# Side-chain replacements in a minibinder against a Neisseria acetyltransferase

The target is a GNAT-family acetyltransferase from Neisseria.

Target sequence: MTNAVQHFPETRTFILSVGREQAGHLNYEISDGIWNITHTVVDPAFRGQGLAKVLVEAAIEEAKKHQVGLTASCDYAAAVLAKRKA

Starting minibinder sequence: SIELSFYIRAAKEPIDRIERAIRRLESSPGPSREAERIRRELREALREVRRARRELKRMRRAGEYLTLAEMQELQDLLAVSRRLIEEARAQ

A model of the two together, with the target as the first chain:
Amino acid sequence: MTNAVQHFPETRTFILSVGREQAGHLNYEISDGIWNITHTVVDPAFRGQGLAKVLVEAAIEEAKKHQVGLTASCDYAAAVLAKRKA
Amino acid sequence: SIELSFYIRAAKEPIDRIERAIRRLESSPGPSREAERIRRELREALREVRRARRELKRMRRAGEYLTLAEMQELQDLLAVSRRLIEEARAQ
């Protein structure tokens, strides 16, 4: 099964697909040009495969491309961001 | 679903911004042809975004969710709306 993450900037959303199924999504808000991850959600049927991290890493990559700051109020995403700084 | 609620909220800001842009252009005495064109296009975009938002609310009540194709359509519509708002601001 192939994982894909697609970014929809007008709705501030990343969608994760596994094959033809939507397996999860990540939402963010923009404040003062900084992106803040508010939600990281993986469908229960797809949990336990590291897919939430895939979503957060996609957001990190996209924020880097646009040279914007990235924070998180979502606990899972905040933990991923903190670990990468270590 | 929680996902649809997020998209319904995300579409509200563009509606508010389109409405404000239209009112600003309408209040200008002697508007240019460019301003009149932009205003007409903003009205069409407003109708389309409002329709999309109503469909999202119907889908949420029905327990449906967006396909990727539908997400792309929403993305394209909102991108057009953003460009029109920026053009209106330049007037």

All structures and binding outcomes described here are computational predictions, and none comes from an assay.

## 1. Glu3Leu

Following Glu3Leu, the binder is predicted to bind the target more strongly than the starting design does. In the binder's first helix, Glu3 rests against target His25. Leucine keeps that contact and also reaches target Ile15, while binder Tyr7 gains a hydrogen bond to target Thr11. A nonpolar side chain probably suits this patch of the target's strands better than a carboxylate, which is costly to shield from water. This design becomes the incumbent.

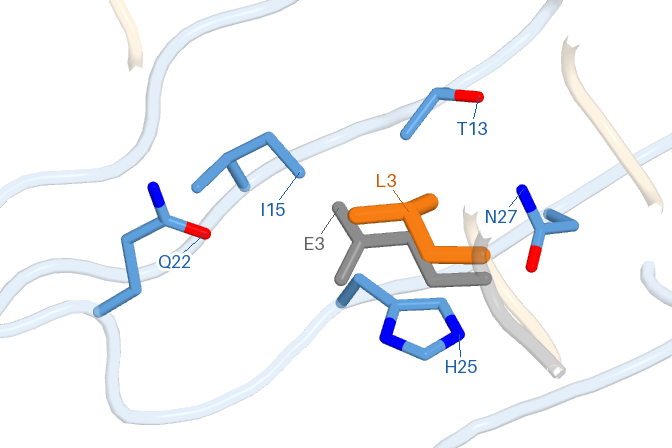
Glu3Leu, with the old side chain in gray, the new one in orange and target Thr13, Ile15, Gln22, His25 and Asn27 in blue. The close-ups each come from a single predicted structure, whose polar contacts are dashed; the discussion ignores those that don't recur across predictions.

## 2. Leu66Lys

When Leu66Lys is introduced, the modelled complex is weaker than the incumbent's. Leu66 lies in a binder loop and is linked to target Gln22 by a backbone hydrogen bond, which persists with lysine. Elsewhere, binder Leu3 loses target Ile15, and binder Tyr7 loses its hydrogen bond to target Thr11. The unchanged local contact does not explain the result, so the effect may be indirect. Leu66 stays.

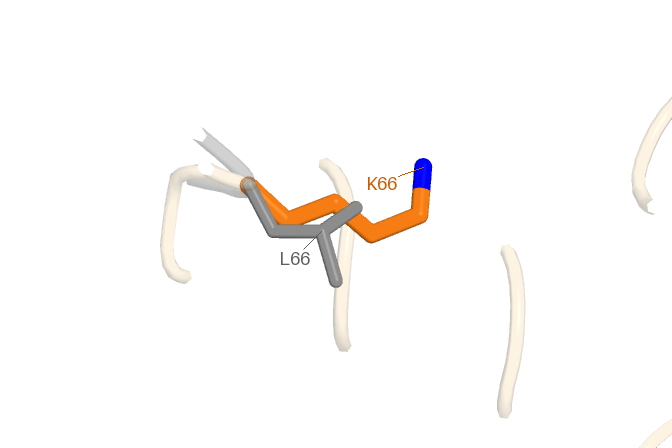
Leu66Lys, with no target residue near enough to be drawn.

## 3. Met71Gln

The predicted outcome for Met71Gln, set against the incumbent, is a loss. Met71, in the binder's third helix, lies against target Phe8 and Ile15. Glutamine retains both and adds a hydrogen bond to target Gln22. However, binder Tyr7 and Gln72 lose their hydrogen bonds to target Thr11 and Gln6, respectively, and binder Ala10 leaves target Thr11. The new bond apparently cannot compensate for placing a polar amide on a hydrophobic surface, and Met71 is retained.

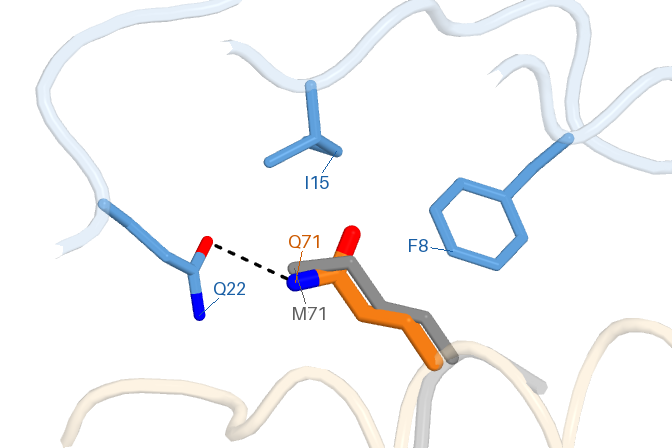
Met71Gln beside target Phe8, Ile15 and Gln22.

## 4. Leu66His

In the Leu66His variant, the computed interaction with the target is weakened. The binder loop again keeps its backbone hydrogen bond with target Gln22, and the bond from binder Tyr7 to target Thr11 again disappears. Since histidine and lysine both fall short, leucine may help to shape the loop, although the contacts do not show this. The incumbent is unchanged.

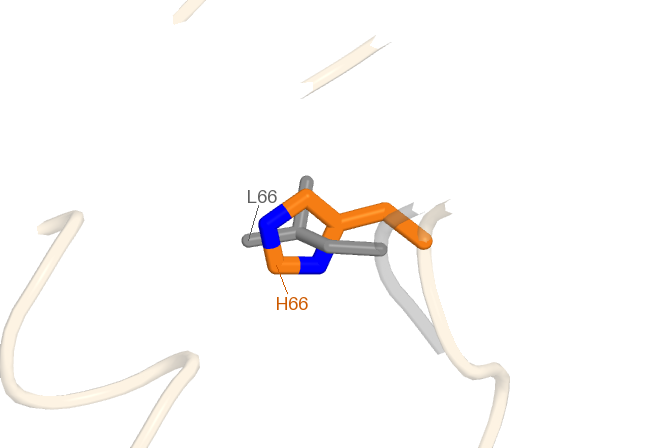
Leu66His, where no target residue lies close enough to appear.

## 5. Gln75Asn

Following Gln75Asn, the binder is expected to bind far more weakly. From the third helix, binder Gln75 fits against target Phe8, Pro9 and Glu10 and forms a hydrogen bond with the backbone of that glutamate. The variant has no reliable modelled placement, so its contacts are unknown. Asparagine offers the same amide on a chain shorter by one methylene, which suggests that reach matters here. The replacement is dropped.

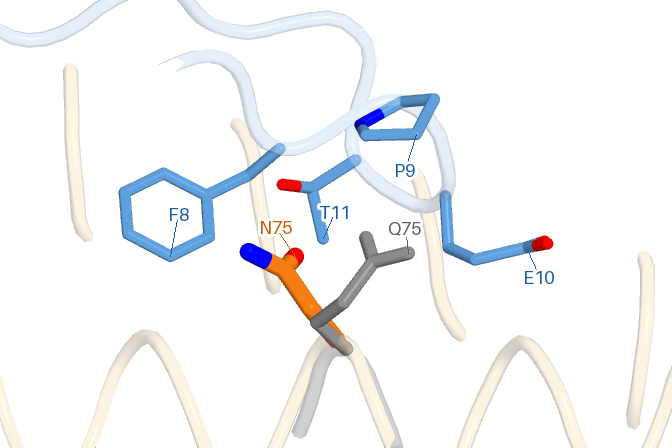
Gln75Asn laid onto the incumbent's pose, with target Phe8, Pro9, Glu10 and Thr11.

## 6. Ala10Asn

When Ala10Asn is introduced, the predicted complex is much weaker. Ala10, in the binder's first helix, sits against target Thr11. Asparagine trades this packing for a hydrogen bond to the threonine's backbone, while binder Tyr7 loses its own bond to that residue. A plausible reading is that a larger, polar group fits poorly in a space suited to a methyl, even when it finds a partner. Ala10 remains.

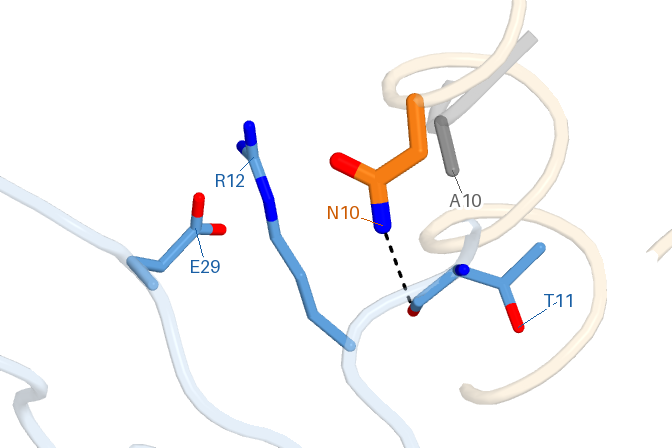
Ala10Asn near target Thr11, Arg12 and Glu29.

## 7. Leu68Ile

Relative to the incumbent, Leu68Ile brings neither a clear gain nor a clear loss in predicted binding. Leu68, in the binder's third helix, covers target Phe8 and Ile15. Isoleucine contacts target Ile15 and Gln22 instead, and binder Gln72 loses its hydrogen bond to target Gln6. The site seems to accept different branching in a side chain of the same size and nonpolar character. With no advantage shown, the incumbent keeps leucine.

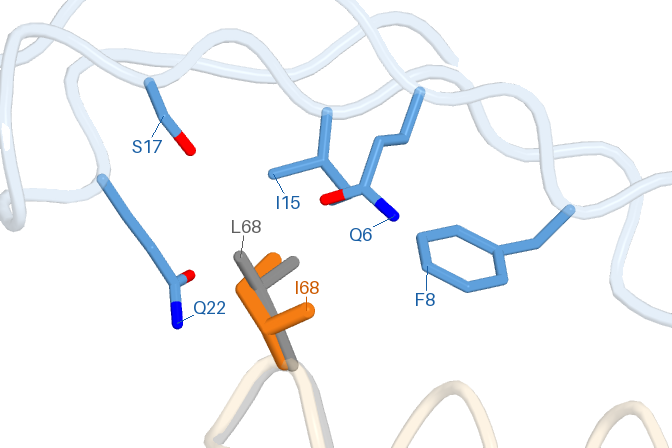
Leu68Ile among target Gln6, Phe8, Ile15, Ser17 and Gln22.

## 8. Met71Trp

In the Met71Trp variant, the predicted interaction is greatly weakened. Binder Met71 fits against target Phe8 and Ile15, whereas the tryptophan design cannot be positioned with confidence. The rigid indole is probably too bulky for a space occupied by a slender, flexible chain. Together with the glutamine result, this suggests that both shape and polarity count at this position. Methionine is kept.

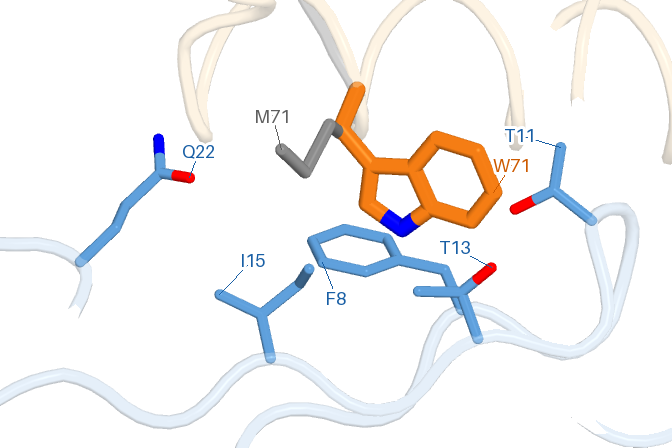
Met71Trp superimposed on the incumbent's pose, with target Phe8, Thr11, Thr13, Ile15 and Gln22.

## 9. Leu3Ser

Following Leu3Ser, computed binding is far weaker. Binder Leu3 spans target Ile15 and His25, but serine only grazes the histidine. Further along the first helix, binder Tyr7 loses its hydrogen bond to target Thr11, and binder Ala10 loses contact with the same residue. Leucine outperforms both glutamate and serine, so the position appears to reward a substantial nonpolar side chain. Leu3 is carried forward.

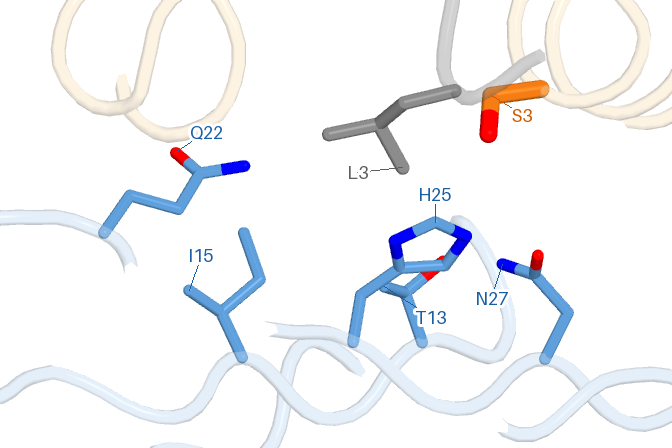
Leu3Ser facing target Thr13, Ile15, Gln22, His25 and Asn27.

## 10. Phe6His

With Phe6His in place, the modelled complex is much weaker. In the incumbent, Phe6 projects from the binder's first helix onto target Asn27. No dependable arrangement emerges for the histidine design, so contacts cannot account for the loss. Histidine is also aromatic, which suggests that a ring alone is not enough to stand in for phenylalanine. The incumbent stands.

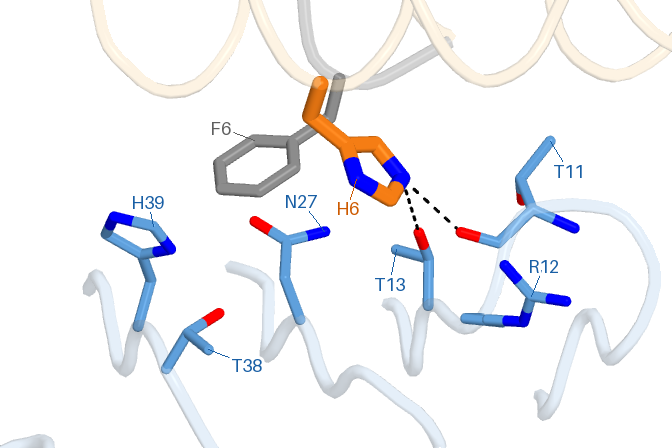
Phe6His with target Thr11, Arg12, Thr13, Asn27, Thr38 and His39.

## 11. Leu68Lys

The computed outcome for Leu68Lys, compared with the incumbent, is a large loss. Lysine gives up the packing of binder Leu68 against target Phe8 and Ile15 and merely brushes target Gln6. Binder Gln72 also loses contact with target Phe8. Given that isoleucine is tolerated, the likely difficulty is a charged side chain that leaves this hydrophobic patch uncovered. The design is set aside.

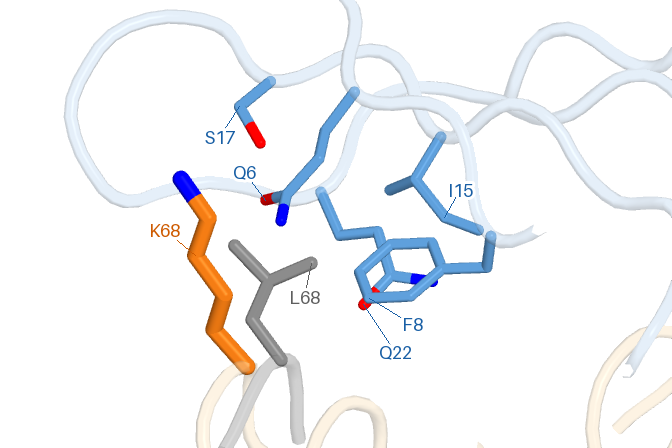
Leu68Lys alongside target Gln6, Phe8, Ile15, Ser17 and Gln22.

## 12. Arg82Tyr

In the Arg82Tyr variant, the modelled interaction is severely weakened. Arg82, in the binder's third helix, lies along Glu10 in a target loop and forms a salt bridge with it. The position of the tyrosine variant is uncertain, but a neutral phenol cannot reproduce that charge pairing, which is a likely reason for the decline. Arg82 is retained.

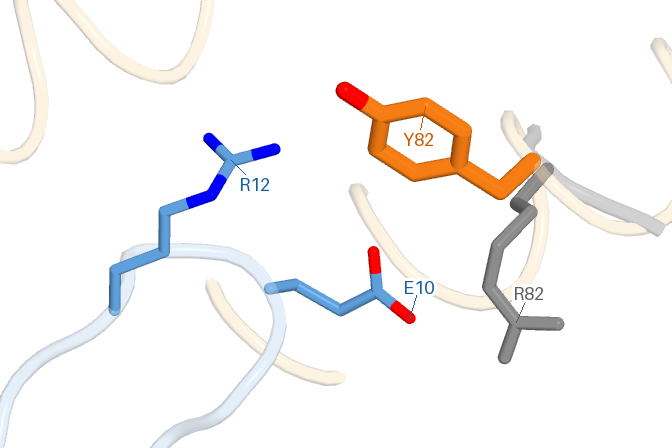
Arg82Tyr laid onto the incumbent's pose, with target Glu10 and Arg12.

## 13. Gln75Arg

Following Gln75Arg, the binder is predicted to hold the target far more weakly. Binder Gln75 combines packing along target Phe8, Pro9 and Glu10 with a hydrogen bond to the target backbone, and no trustworthy contacts can be assigned to arginine. A positive charge near target Glu10 is apparently insufficient. Because the shorter asparagine and the longer arginine both fare badly, the site probably depends on glutamine's particular length and bonding geometry. Gln75 stays.

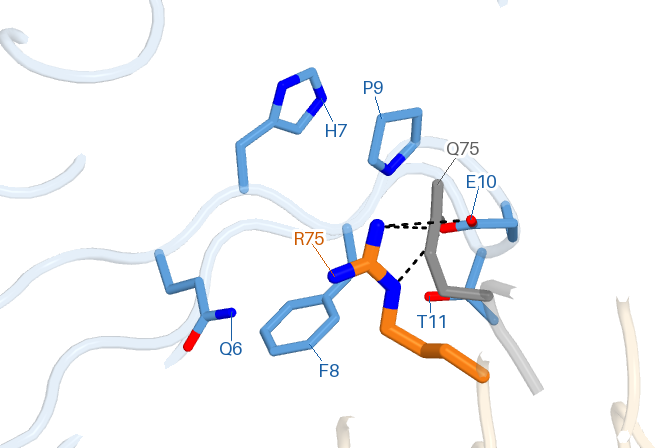
Gln75Arg beside target Gln6, His7, Phe8, Pro9, Glu10 and Thr11.

## 14. Phe6Asp

When Phe6Asp is introduced, the complex is expected to be much weaker. Aspartate still touches target Asn27, as binder Phe6 does, and binder Ile2 gains contact with target His39, so the contacts do not explain the loss. One possibility is that a negative charge is poorly accommodated on this part of the target, which includes Glu29. The replacement is not adopted.

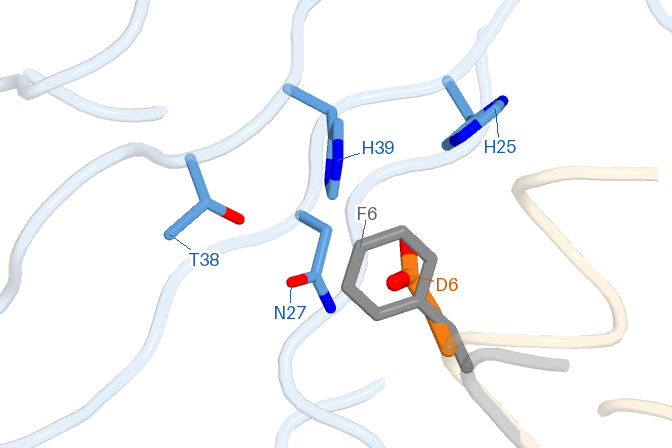
Phe6Asp near target His25, Asn27, Thr38 and His39.

## 15. Leu68Gln

Against the incumbent, Leu68Gln gives a large loss in predicted binding. Binder Leu68 rests on target Phe8 and Ile15, while the glutamine design yields no reliable bound arrangement. Glutamine is neutral, so charge alone cannot account for the losses at this position. The results for isoleucine, lysine and glutamine together point to a need for a hydrophobic side chain. Leucine remains.

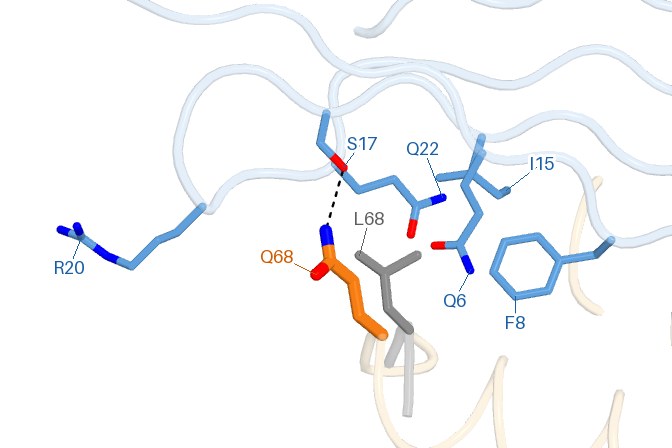
Leu68Gln with target Gln6, Phe8, Ile15, Ser17, Arg20 and Gln22.

## 16. Leu78Lys

In the Leu78Lys variant, the computed interaction is greatly weakened. Leu78, in the binder's third helix, presses against target Glu10. Lysine could in principle pair with that glutamate, but the variant cannot be placed with any certainty. Leucine may serve to support the glutamate's aliphatic stem, and another positive charge one turn from binder Arg82 may be unfavorable. The incumbent is unchanged.

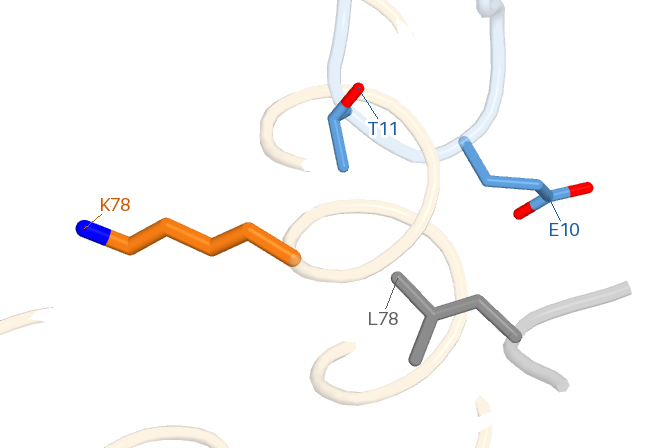
Leu78Lys superimposed on the incumbent's pose, with target Glu10 and Thr11.

## 17. Tyr7Leu

Following Tyr7Leu, the binder is predicted to bind more strongly. In the first helix, binder Tyr7 contacts target Thr11 and Thr13 and forms a hydrogen bond with the former. Leucine keeps only the packing against target Thr11.

The surrounding contacts also shift. Binder Ile2 gains target His39, binder Leu68 gains target Gln22, and binder Met71 exchanges target Ile15 for Thr13. Meanwhile, binder Leu3 loses target Ile15, and binder Ala10 loses target Thr11. The smaller side chain may let both helices settle more favorably, and the tyrosine's hydrogen bond appears dispensable. This design, carrying Glu3Leu and Tyr7Leu, becomes the incumbent.

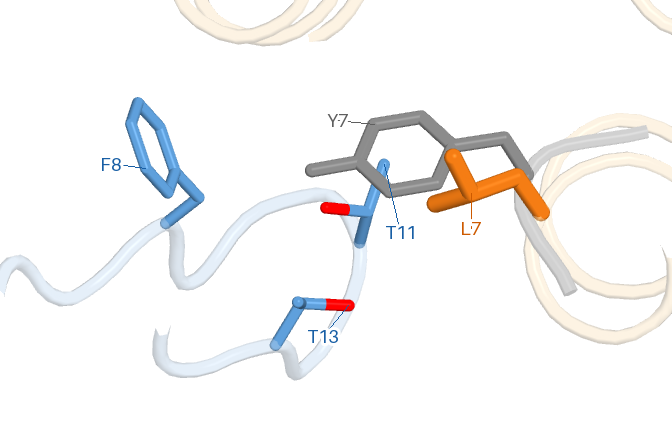
Tyr7Leu facing target Phe8, Thr11 and Thr13.

## 18. Leu68Ile

When Leu68Ile is introduced into the new incumbent, the modelled complex is about as tight as before. Binder Leu68 now contacts target Phe8, Ile15 and Gln22, and isoleucine keeps all but the phenylalanine. The hydrogen bond from binder Gln72 to target Gln6 is again lost without evident cost. This agrees with design 7 and suggests that either aliphatic isomer serves. Leucine is kept.

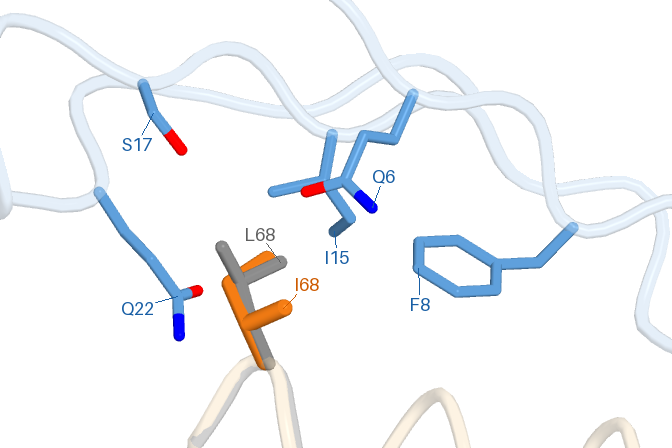
Leu68Ile next to target Gln6, Phe8, Ile15, Ser17 and Gln22.

## 19. Phe6Asn

The predicted outcome for Phe6Asn is roughly a tie with the incumbent. Binder Phe6 here lies across target Arg12, Asn27 and Glu29. Asparagine touches only target Asn27 but also forms a hydrogen bond with it, while binder Leu3 and Ala10 regain target Ile15 and Thr11, respectively. These gains may offset the lost ring packing. Histidine and aspartate were tested with binder Tyr7 still present, so their much poorer results could reflect the background as well as the side chain. The incumbent retains Phe6.

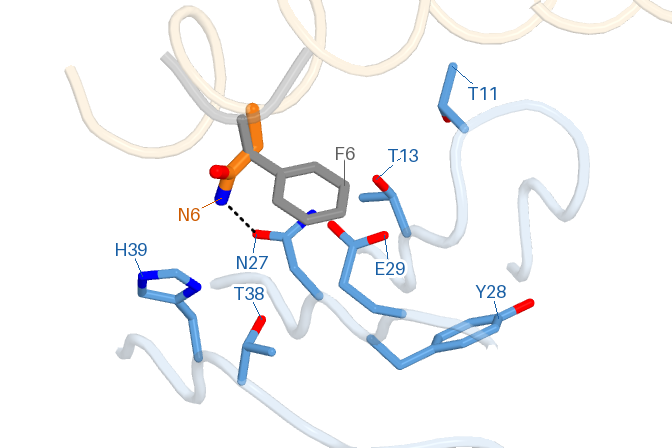
Phe6Asn among target Thr11, Thr13, Asn27, Tyr28, Glu29, Thr38 and His39.

## The best design and what the target favors

The best design of the series is design 17, which combines Glu3Leu and Tyr7Leu. Its predicted binding is far better than that of the starting design, and its interface is modelled with confidence.

Final sequence: SILLSFLIRAAKEPIDRIERAIRRLESSPGPSREAERIRRELREALREVRRARRELKRMRRAGEYLTLAEMQELQDLLAVSRRLIEEARAQ

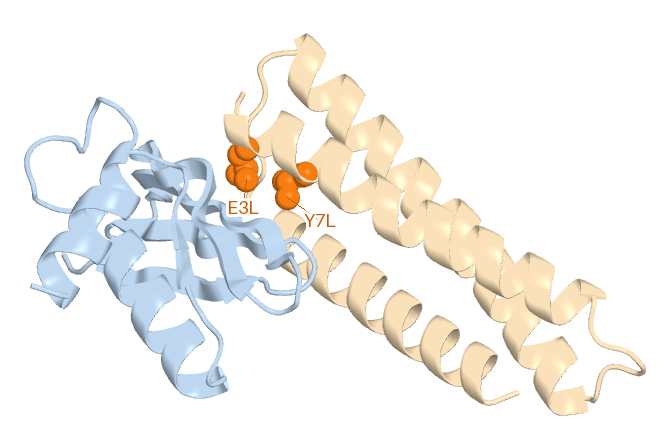
The whole final complex, with the target in pale blue, the binder in pale orange and the side chains changed by Glu3Leu and Tyr7Leu as orange spheres.

On the binder's first helix, the predictions favor leucine at position 3, against target His25, and at position 7, against target Thr11. Glutamate or serine at the former and tyrosine at the latter do less well, and binder position 10 prefers alanine to asparagine. Binder position 6, over target Asn27, accepts phenylalanine or, at least alongside Leu7, asparagine, whereas histidine and aspartate are strongly disfavored alongside Tyr7. In the final model, binder Ile2 also contacts target His25 and His39, and binder Glu13 forms a salt bridge with target Arg12, but neither position is tested.

Around target Phe8 and Ile15, the predictions favor nonpolar side chains of moderate size: leucine or isoleucine at binder position 68 and methionine at 71. Glutamine at either site, lysine at 68 and the bulk of tryptophan at 71 are best avoided. In the preceding binder loop, Leu66 is preferred to lysine or histidine for reasons the contacts leave open.

At the target loop around Glu10, the predictions favor binder Gln75 for its hydrogen bond to the backbone, Leu78 for packing and Arg82 for the salt bridge. Every replacement tried at these positions carries a large predicted cost, including those that bring further positive charge toward the glutamate. Across the interface, the models favor side chains that match the local shape and polarity, and an added hydrogen bond is not by itself a reason to expect tighter binding.